# Side-chain replacements in a nanobody against antibiotic biosynthesis monooxygenase

The target was antibiotic biosynthesis monooxygenase from Pseudomonadota.

Target sequence: MTHLIAIAATARAKANRSEELGAAFMALVAPSRAEPGSIVYELHRSTQDADLWMVYEVWASQEAFDAHLATAHLQAFLGRAPELVEGDIDIQPFVPLTRAP

Starting nanobody, numbered sequentially along the chain: EVQLVESGGGLVQAGGSLGLSCSASGLTVVISRNGWYRQAPGKQREFVARIYITNGTDYADTVKGRFTISRDNAKNTVYLQMNSLKPEDTAVYYCSSNPFNSDPYWGQGTLVTVSS

The two are predicted to dock like this:
């Protein structure tokens, strides 16, 4: 049985780089949604901290998420992350409890 | 289950080079914070190098410019390239991984001995 995987990926922008980080995240949305096994891929910006960004993702399987990590569009984003992100990216996996597979 | 297995340790003469590997299973290194630590006899475990999810890196001052941490996402493996080795680099080297705001996972360690 294949299990859905939800991901909350959070990043804080370096000083004065929030709009650039947002644009970099935005560039991921369409290509990520086009991947096999992508169910949800939604970019969010914190209402309390304009430097804080979050992507909520749902993938059809662990294999689909692993393939996402190997894509050119994600690797390109990770190549820019050191100049845009303060500290590190926080990635938390979840099991969706209310979304049918 | 999570397993981290170090390899590549051995005996090397001062000035030489050695590459360490940390093969991971049960977690994905590209979305984890990975590091190398070392423990010399009679001393506390000390930080050597770290690679972040963002591919940013940090090094202990004592190894900066000589050691390089890297990873191969396809092989789910973290590396430590050690150049210009000194006798004071002699230690058991451990890899670590923090995949989520959790306690780190540790490998069993690999011994590096640098002779004069």

All structures and binding effects here were computed rather than measured, so read them as predictions.

## G56D/F100I

In the starting nanobody, Gly56 in CDR2 grazed the target's Pro82, while Phe100 in CDR3 rested against its Ile91 and Pro93. Scoring of G56D/F100I placed it below the start in predicted binding. The design could not be positioned reliably on the target, and neither replacement could be blamed individually. The starting sequence remained the current lead.

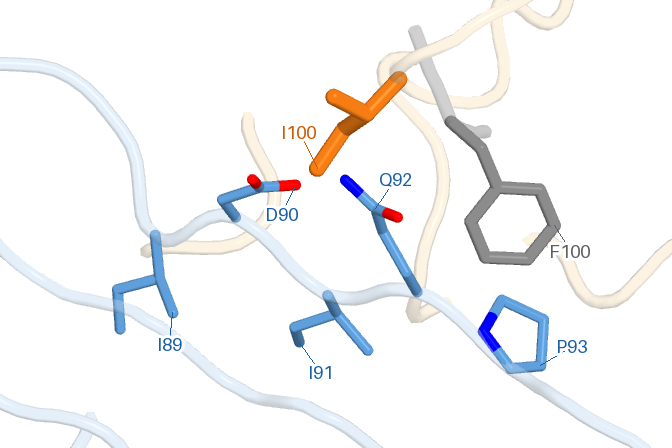
F100I is shown near target Ile91 and Pro93, with the old side chain gray, the new one orange and target residues blue. In every panel, a dashed line is a polar contact in that particular model; the text counts only contacts that most of the models share.

## I53L/T54S

Consider I53L/T54S, in CDR2. Both original residues made backbone hydrogen bonds to target Asp88 and touched it and Ile89; Ile53 also reached target Ile91, and Thr54 target Ala81 and Val85. Relative to the current lead, predicted affinity was lowered. No dependable binding geometry emerged to show which replacement was responsible, and the pair was dropped.

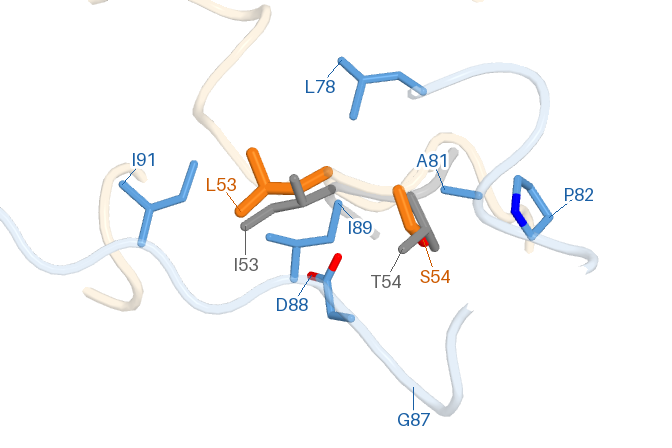
I53L/T54S is shown with target Ala81, Asp88, Ile89 and Ile91.

## F100E/N101H

This design replaced Phe100, which lay against target Ile91 and Pro93, and Asn101, which hydrogen-bonded to target Asp90. F100E/N101H was a predicted loss for binding, and its placement was uncertain. A carboxylate would plausibly be unwelcome on a nonpolar patch beside an aspartate, although the histidine may also have contributed.

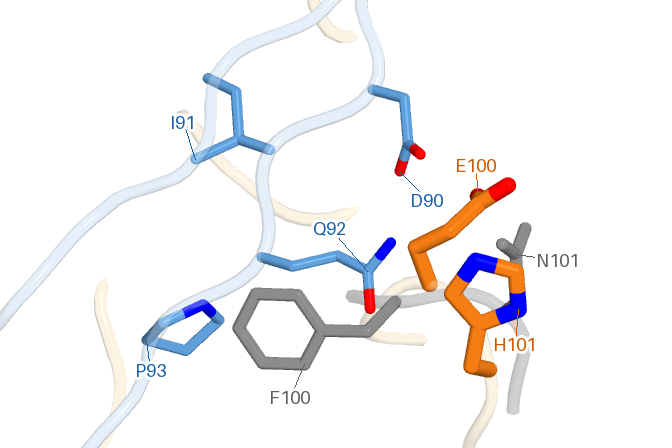
F100E/N101H appears beside the target stretch from Asp90 to Pro93.

## F100I

Here the only change was to Phe100, the ring covering target Ile91 and Pro93. Scoring of F100I against the target put its predicted binding below that of the current lead. The model settled on no convincing complex. Since isoleucine is also hydrophobic, the result suggested that this site needed the reach or flat face of a ring.

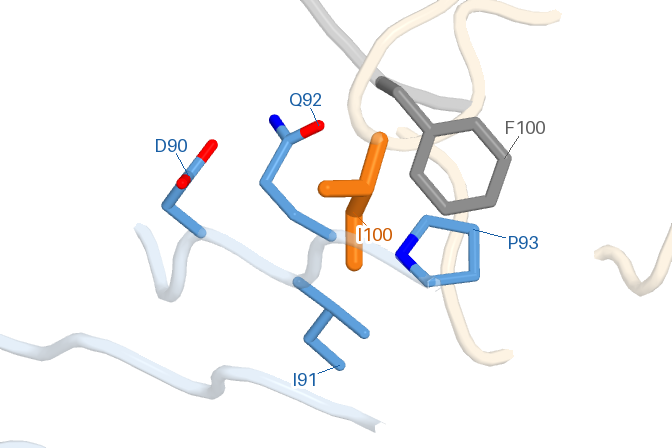
F100I is laid onto the earlier design's pose, near target Ile91 and Pro93.

## Y52R/F100Y

Consider Y52R/F100Y. Tyr52 in CDR2 had leaned on target Asp88, and Phe100 on target Ile91 and Pro93. Modelled affinity was raised, and this design became the current lead.

Arg52 stayed against Asp88, while Tyr100 kept both ring contacts and added a backbone hydrogen bond to target Gln92. A positive charge beside the aspartate and a preserved aromatic ring both made chemical sense, but the gain could not be divided between them.

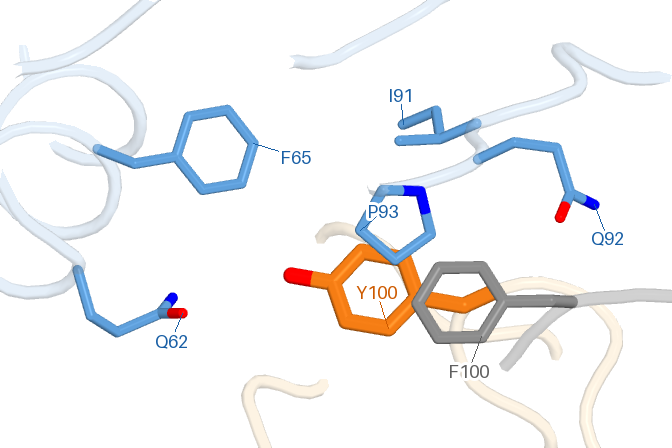
F100Y is shown among target Phe65, Ile91, Gln92 and Pro93.

## Y100M

The newly installed Tyr100 touched target Ile91 and Pro93 and had a backbone hydrogen bond to target Gln92. Y100M was a computed loss for binding, so tyrosine stayed. No trustworthy arrangement was found for this design; a flexible methionine may have been a poor substitute for a rigid ring.

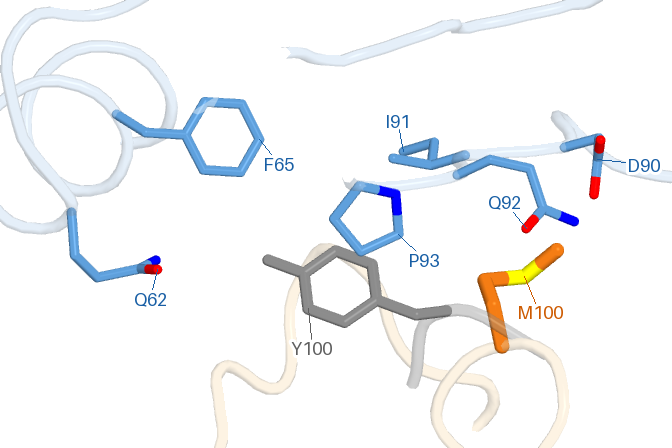
Y100M is seen with target Ile91, Gln92 and Pro93.

## I31F

Ile31 in CDR1 sat against a hydrophobic cluster formed by the target's Phe65, Leu69 and Ile91. Scoring placed I31F below the current lead in expected affinity.

Phenylalanine kept those partners and also reached target Leu74 and Leu78, while the binder's Thr54 gained a hydrogen bond to target Asp88. These contacts did not explain the loss, a reminder that touching more of a target need not improve a design.

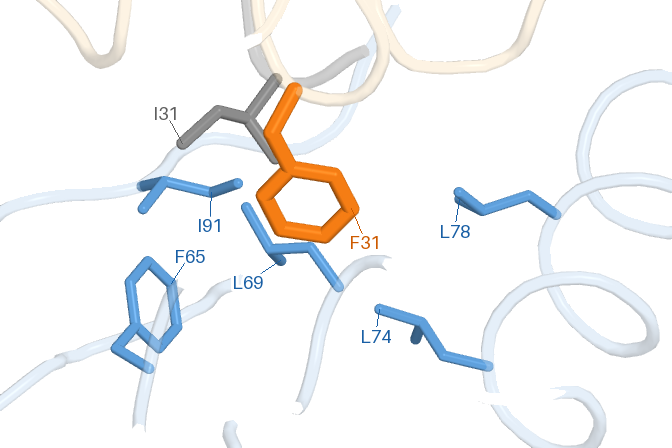
I31F is shown with target Phe65, Leu69, Leu74, Leu78 and Ile91.

## T54S

Consider T54S by itself. Thr54 contacted target Ala81, Val85, Asp88 and Ile89, with a backbone hydrogen bond to Asp88. Relative to the current lead, predicted affinity was raised greatly, and the replacement was carried forward.

Ser54 kept the backbone bond and the packing against Val85 and Ile89, and added hydrogen bonds to Asp88 and the backbone of target Gly87. The binder's Arg52 also bonded to that backbone, and its Asn55 met target Pro82. Removing threonine's methyl group probably let the loop seat more closely. In hindsight, suspicion for the I53L/T54S loss fell on I53L, although that pair was tested in a different background.

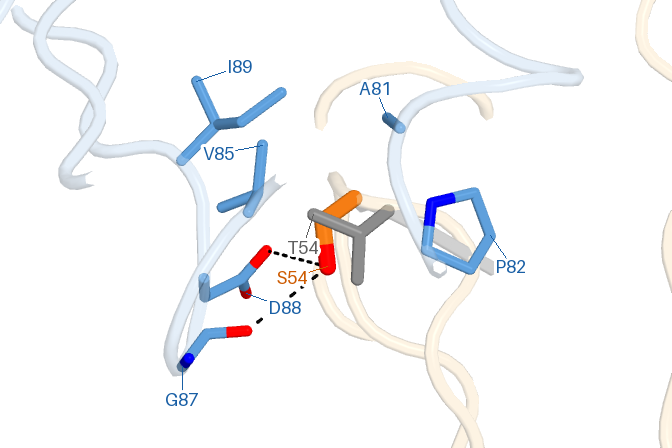
T54S appears with target Val85, Gly87, Asp88 and Ile89.

## Y100I

In the new lead, Tyr100 still covered target Ile91 and Pro93. Y100I was a large predicted loss for binding.

Isoleucine reached only Ile91. The binder's Asn101 switched its hydrogen bond from target Asp90 to Gln92, and the binder's Ile31 lost touch with target Phe65. The shorter, branched side chain apparently failed to span the patch and unsettled other contacts.

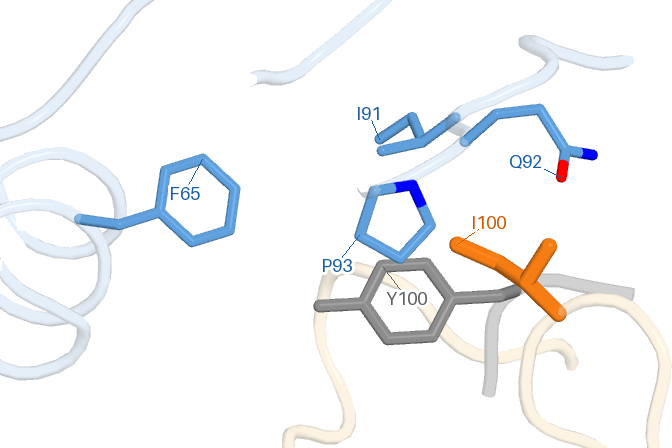
Y100I is shown near target Phe65, Ile91, Gln92 and Pro93.

## R52H/N101Y

Arg52 lay against target Asp88 and hydrogen-bonded to the backbone of target Gly87, while Asn101 bonded to target Asp90. Scoring of R52H/N101Y left it far below the current lead in predicted binding. Its position on the target was unresolved. Disrupted polar contacts near either aspartate could have been responsible, but the replacements were not tested separately.

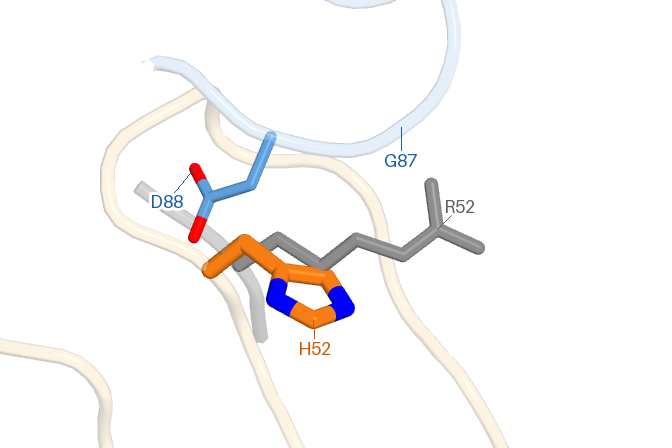
R52H is drawn beside target Gly87 and Asp88.

## N55V

Consider N55V, in CDR2, where asparagine hydrogen-bonded to the backbone of target Leu78 and touched target Pro82. Expected affinity was lowered sharply relative to the current lead. No reliable complex was obtained, but valine's side chain cannot form hydrogen bonds, so the loss of that link was a likely cause.

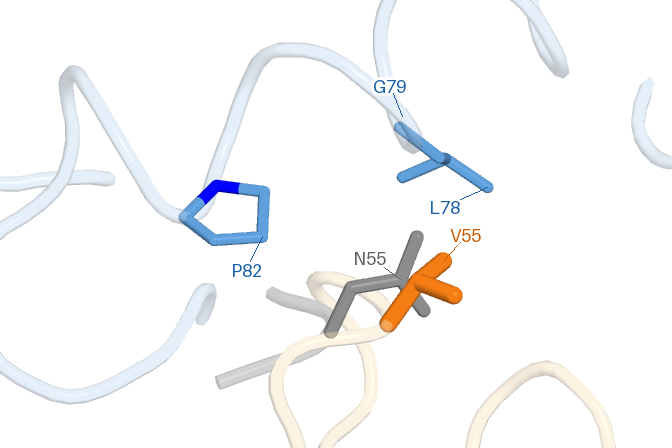
N55V is shown with target Leu78, Gly79 and Pro82.

## Y100M in the Ser54 background

Methionine again replaced Tyr100, the partner of target Ile91 and Pro93, this time with Ser54 present. Y100M was once more a predicted loss for binding. Met100 reached both target residues, so the list of partners did not account for the difference. A ring may have covered them more snugly, with less flexibility to give up on binding.

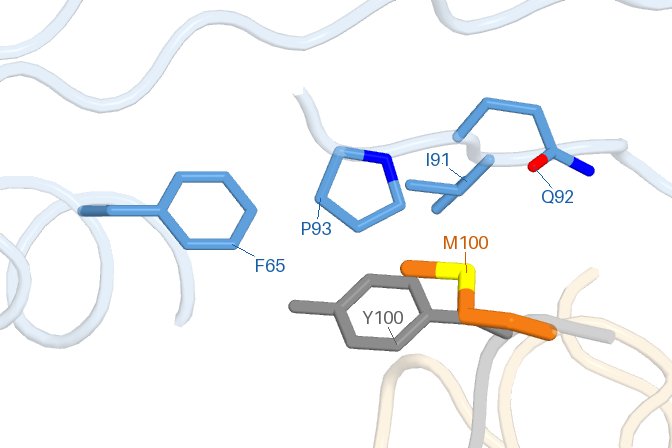
Y100M appears near target Phe65, Ile91 and Pro93.

## T28N

Thr28 in CDR1 only brushed the target's Asp66 and Leu69. Scoring of T28N placed it above the current lead in modelled affinity, and it was adopted. Asn28 made firmer contact with Leu69. Its slightly longer side chain may have reached this helix more easily while remaining polar enough for the edge of the interface.

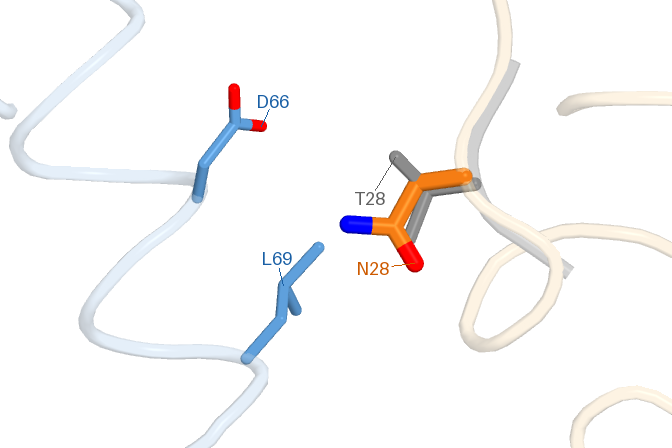
T28N is shown beside target Asp66 and Leu69.

## R52E

Consider R52E, which reversed the charge of the residue that touched target Asp88 and bonded to the backbone of target Gly87. Computed affinity fell far below that of the current lead.

Glu52 still lay against Asp88, bringing negative charges together. Repulsion and the loss of arginine's hydrogen bond were the probable causes, and a new bond between the binder's Asn28 and target Asp66 did not compensate.

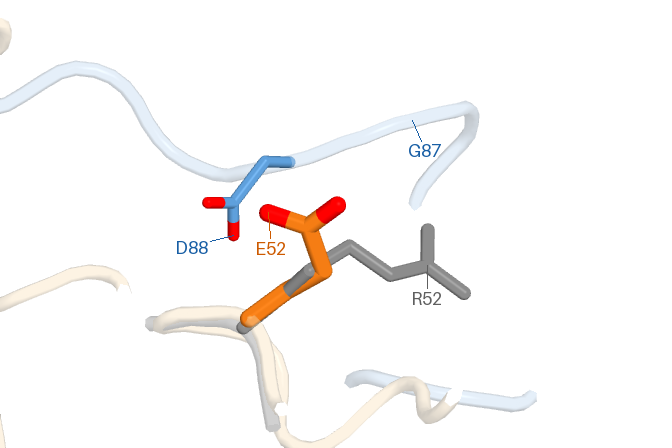
R52E is seen with target Gly87 and Asp88.

## Y100L

Leucine next took the place of Tyr100 over target Ile91 and Pro93. Y100L was a large loss for modelled binding.

Leu100 touched target Ile91 and Gln92 but missed Pro93, and the binder's Asn101 lost its hydrogen bond to target Asp90. As with isoleucine, a branched aliphatic side chain seemed unable to cover the proline and keep its neighbour in place.

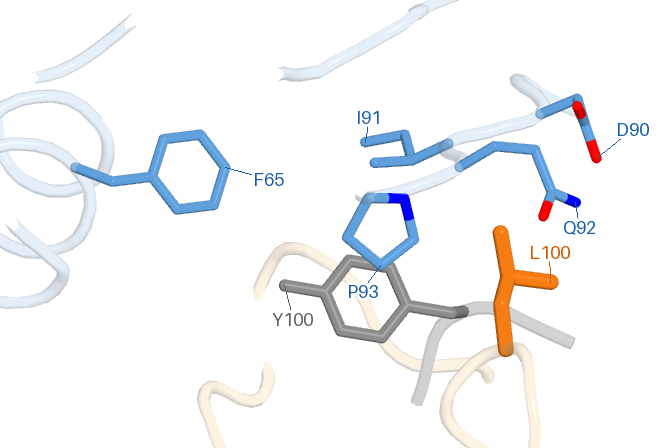
Y100L is shown with target Asp90, Ile91, Gln92 and Pro93.

## V29I

Val29 in CDR1 had no consistent contact with the target. Scoring put V29I above the current lead in predicted affinity, and the replacement was kept. Ile29 made no lasting contact either, so the interface offered no explanation. The extra carbon might have helped support the loop from within.

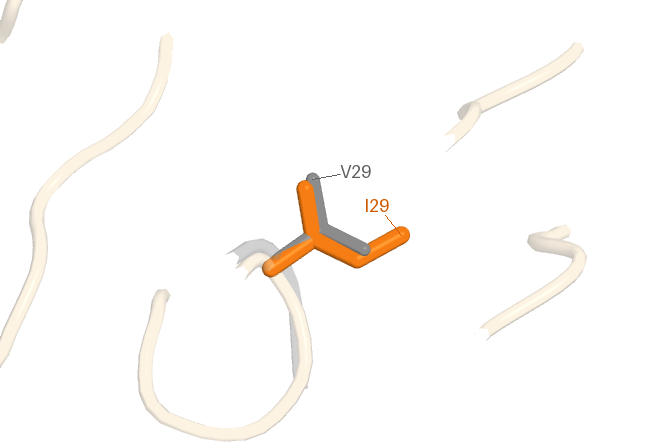
V29I is shown with no target residue close enough to be drawn.

## V30T/I31R

Consider V30T/I31R. Both original residues rested on target Leu69, and Ile31 also touched target Phe65 and Ile91. Relative to the current lead, predicted affinity was lowered.

Thr30 kept Leu69. Arg31 kept Phe65 and Leu69 and formed a salt bridge with target Asp66, but left Ile91. Elsewhere in the binder, Asn28 shifted from Leu69 to Asp66, Ile53 lost target Ile89, and framework Asn73 lost its packing against target Gln75. The salt bridge apparently did not repay the disturbed packing, though neither replacement was isolated.

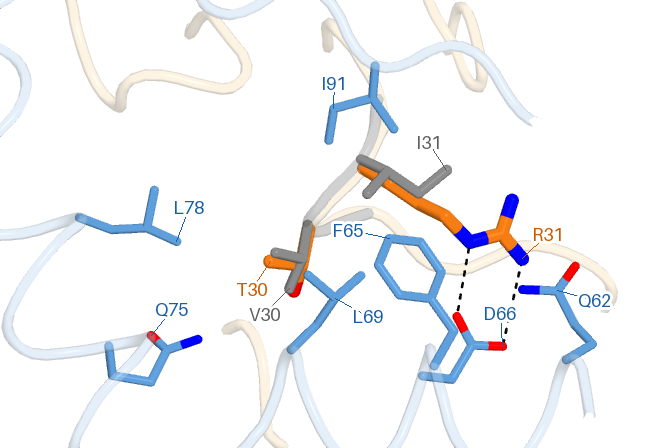
V30T/I31R appears with target Phe65, Asp66, Leu69 and Ile91.

## S54H

Ser54 nestled against target Val85 and Ile89 and hydrogen-bonded to target Asp88. S54H was a large predicted loss for binding, so serine stayed.

His54 touched target Ala81, Val85, Asp88 and Ile89 and bonded to the backbone of Gly87. However, its hydrogen bonds to Asp88 were gone, and the binder's Asn55 parted from target Pro82. The bulky ring probably displaced a loop that sat best with a small residue here.

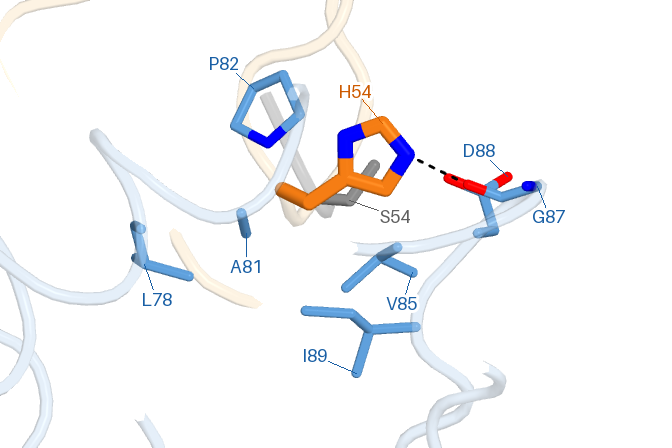
S54H is shown among target Ala81, Pro82, Val85, Gly87, Asp88 and Ile89.

## T28N/V29I/Y52R/T54S/F100Y

The best design overall combined these replacements and was predicted to bind far better than the start, with a confidently modelled interface.

Final sequence: EVQLVESGGGLVQAGGSLGLSCSASGLNIVISRNGWYRQAPGKQREFVARIRISNGTDYADTVKGRFTISRDNAKNTVYLQMNSLKPEDTAVYYCSSNPYNSDPYWGQGTLVTVSS

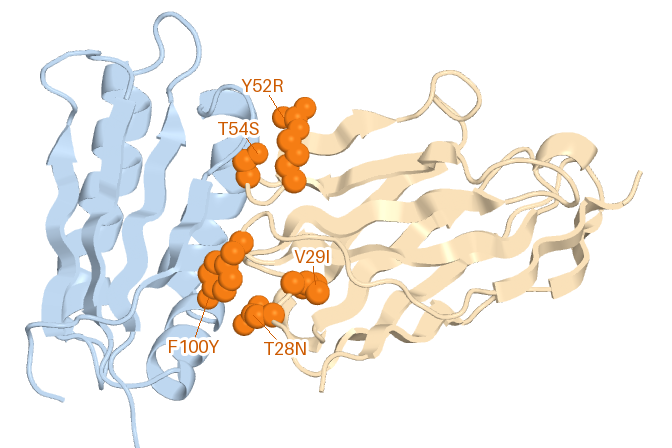
The whole final complex is shown with the target pale blue, the binder pale orange and the side chains that differ from the start as orange spheres.

## What the predictions favored

The predictions favored a CDR2 fitted closely to the target's Gly87–Ile89 loop. On the binder, that meant arginine at 52 beside target Asp88, isoleucine retained at 53, a small hydrogen-bonding serine at 54, and asparagine at 55 to reach the backbone of target Leu78.

In CDR3, they favored an aromatic ring at 100 across target Ile91 and Pro93, with Asn101 bonded to target Asp90. In CDR1, Asn28, Val30 and Ile31 gathered around target Leu69, and Ile29 helped without steady contact.

The binder changes to avoid, by these predictions, were a negative charge at 52, extra bulk at 54, valine at 55, and non-aromatic residues at 100. Larger residues at 31 also appeared only in designs expected to bind more weakly, even when they offered added hydrophobic contacts or a salt bridge.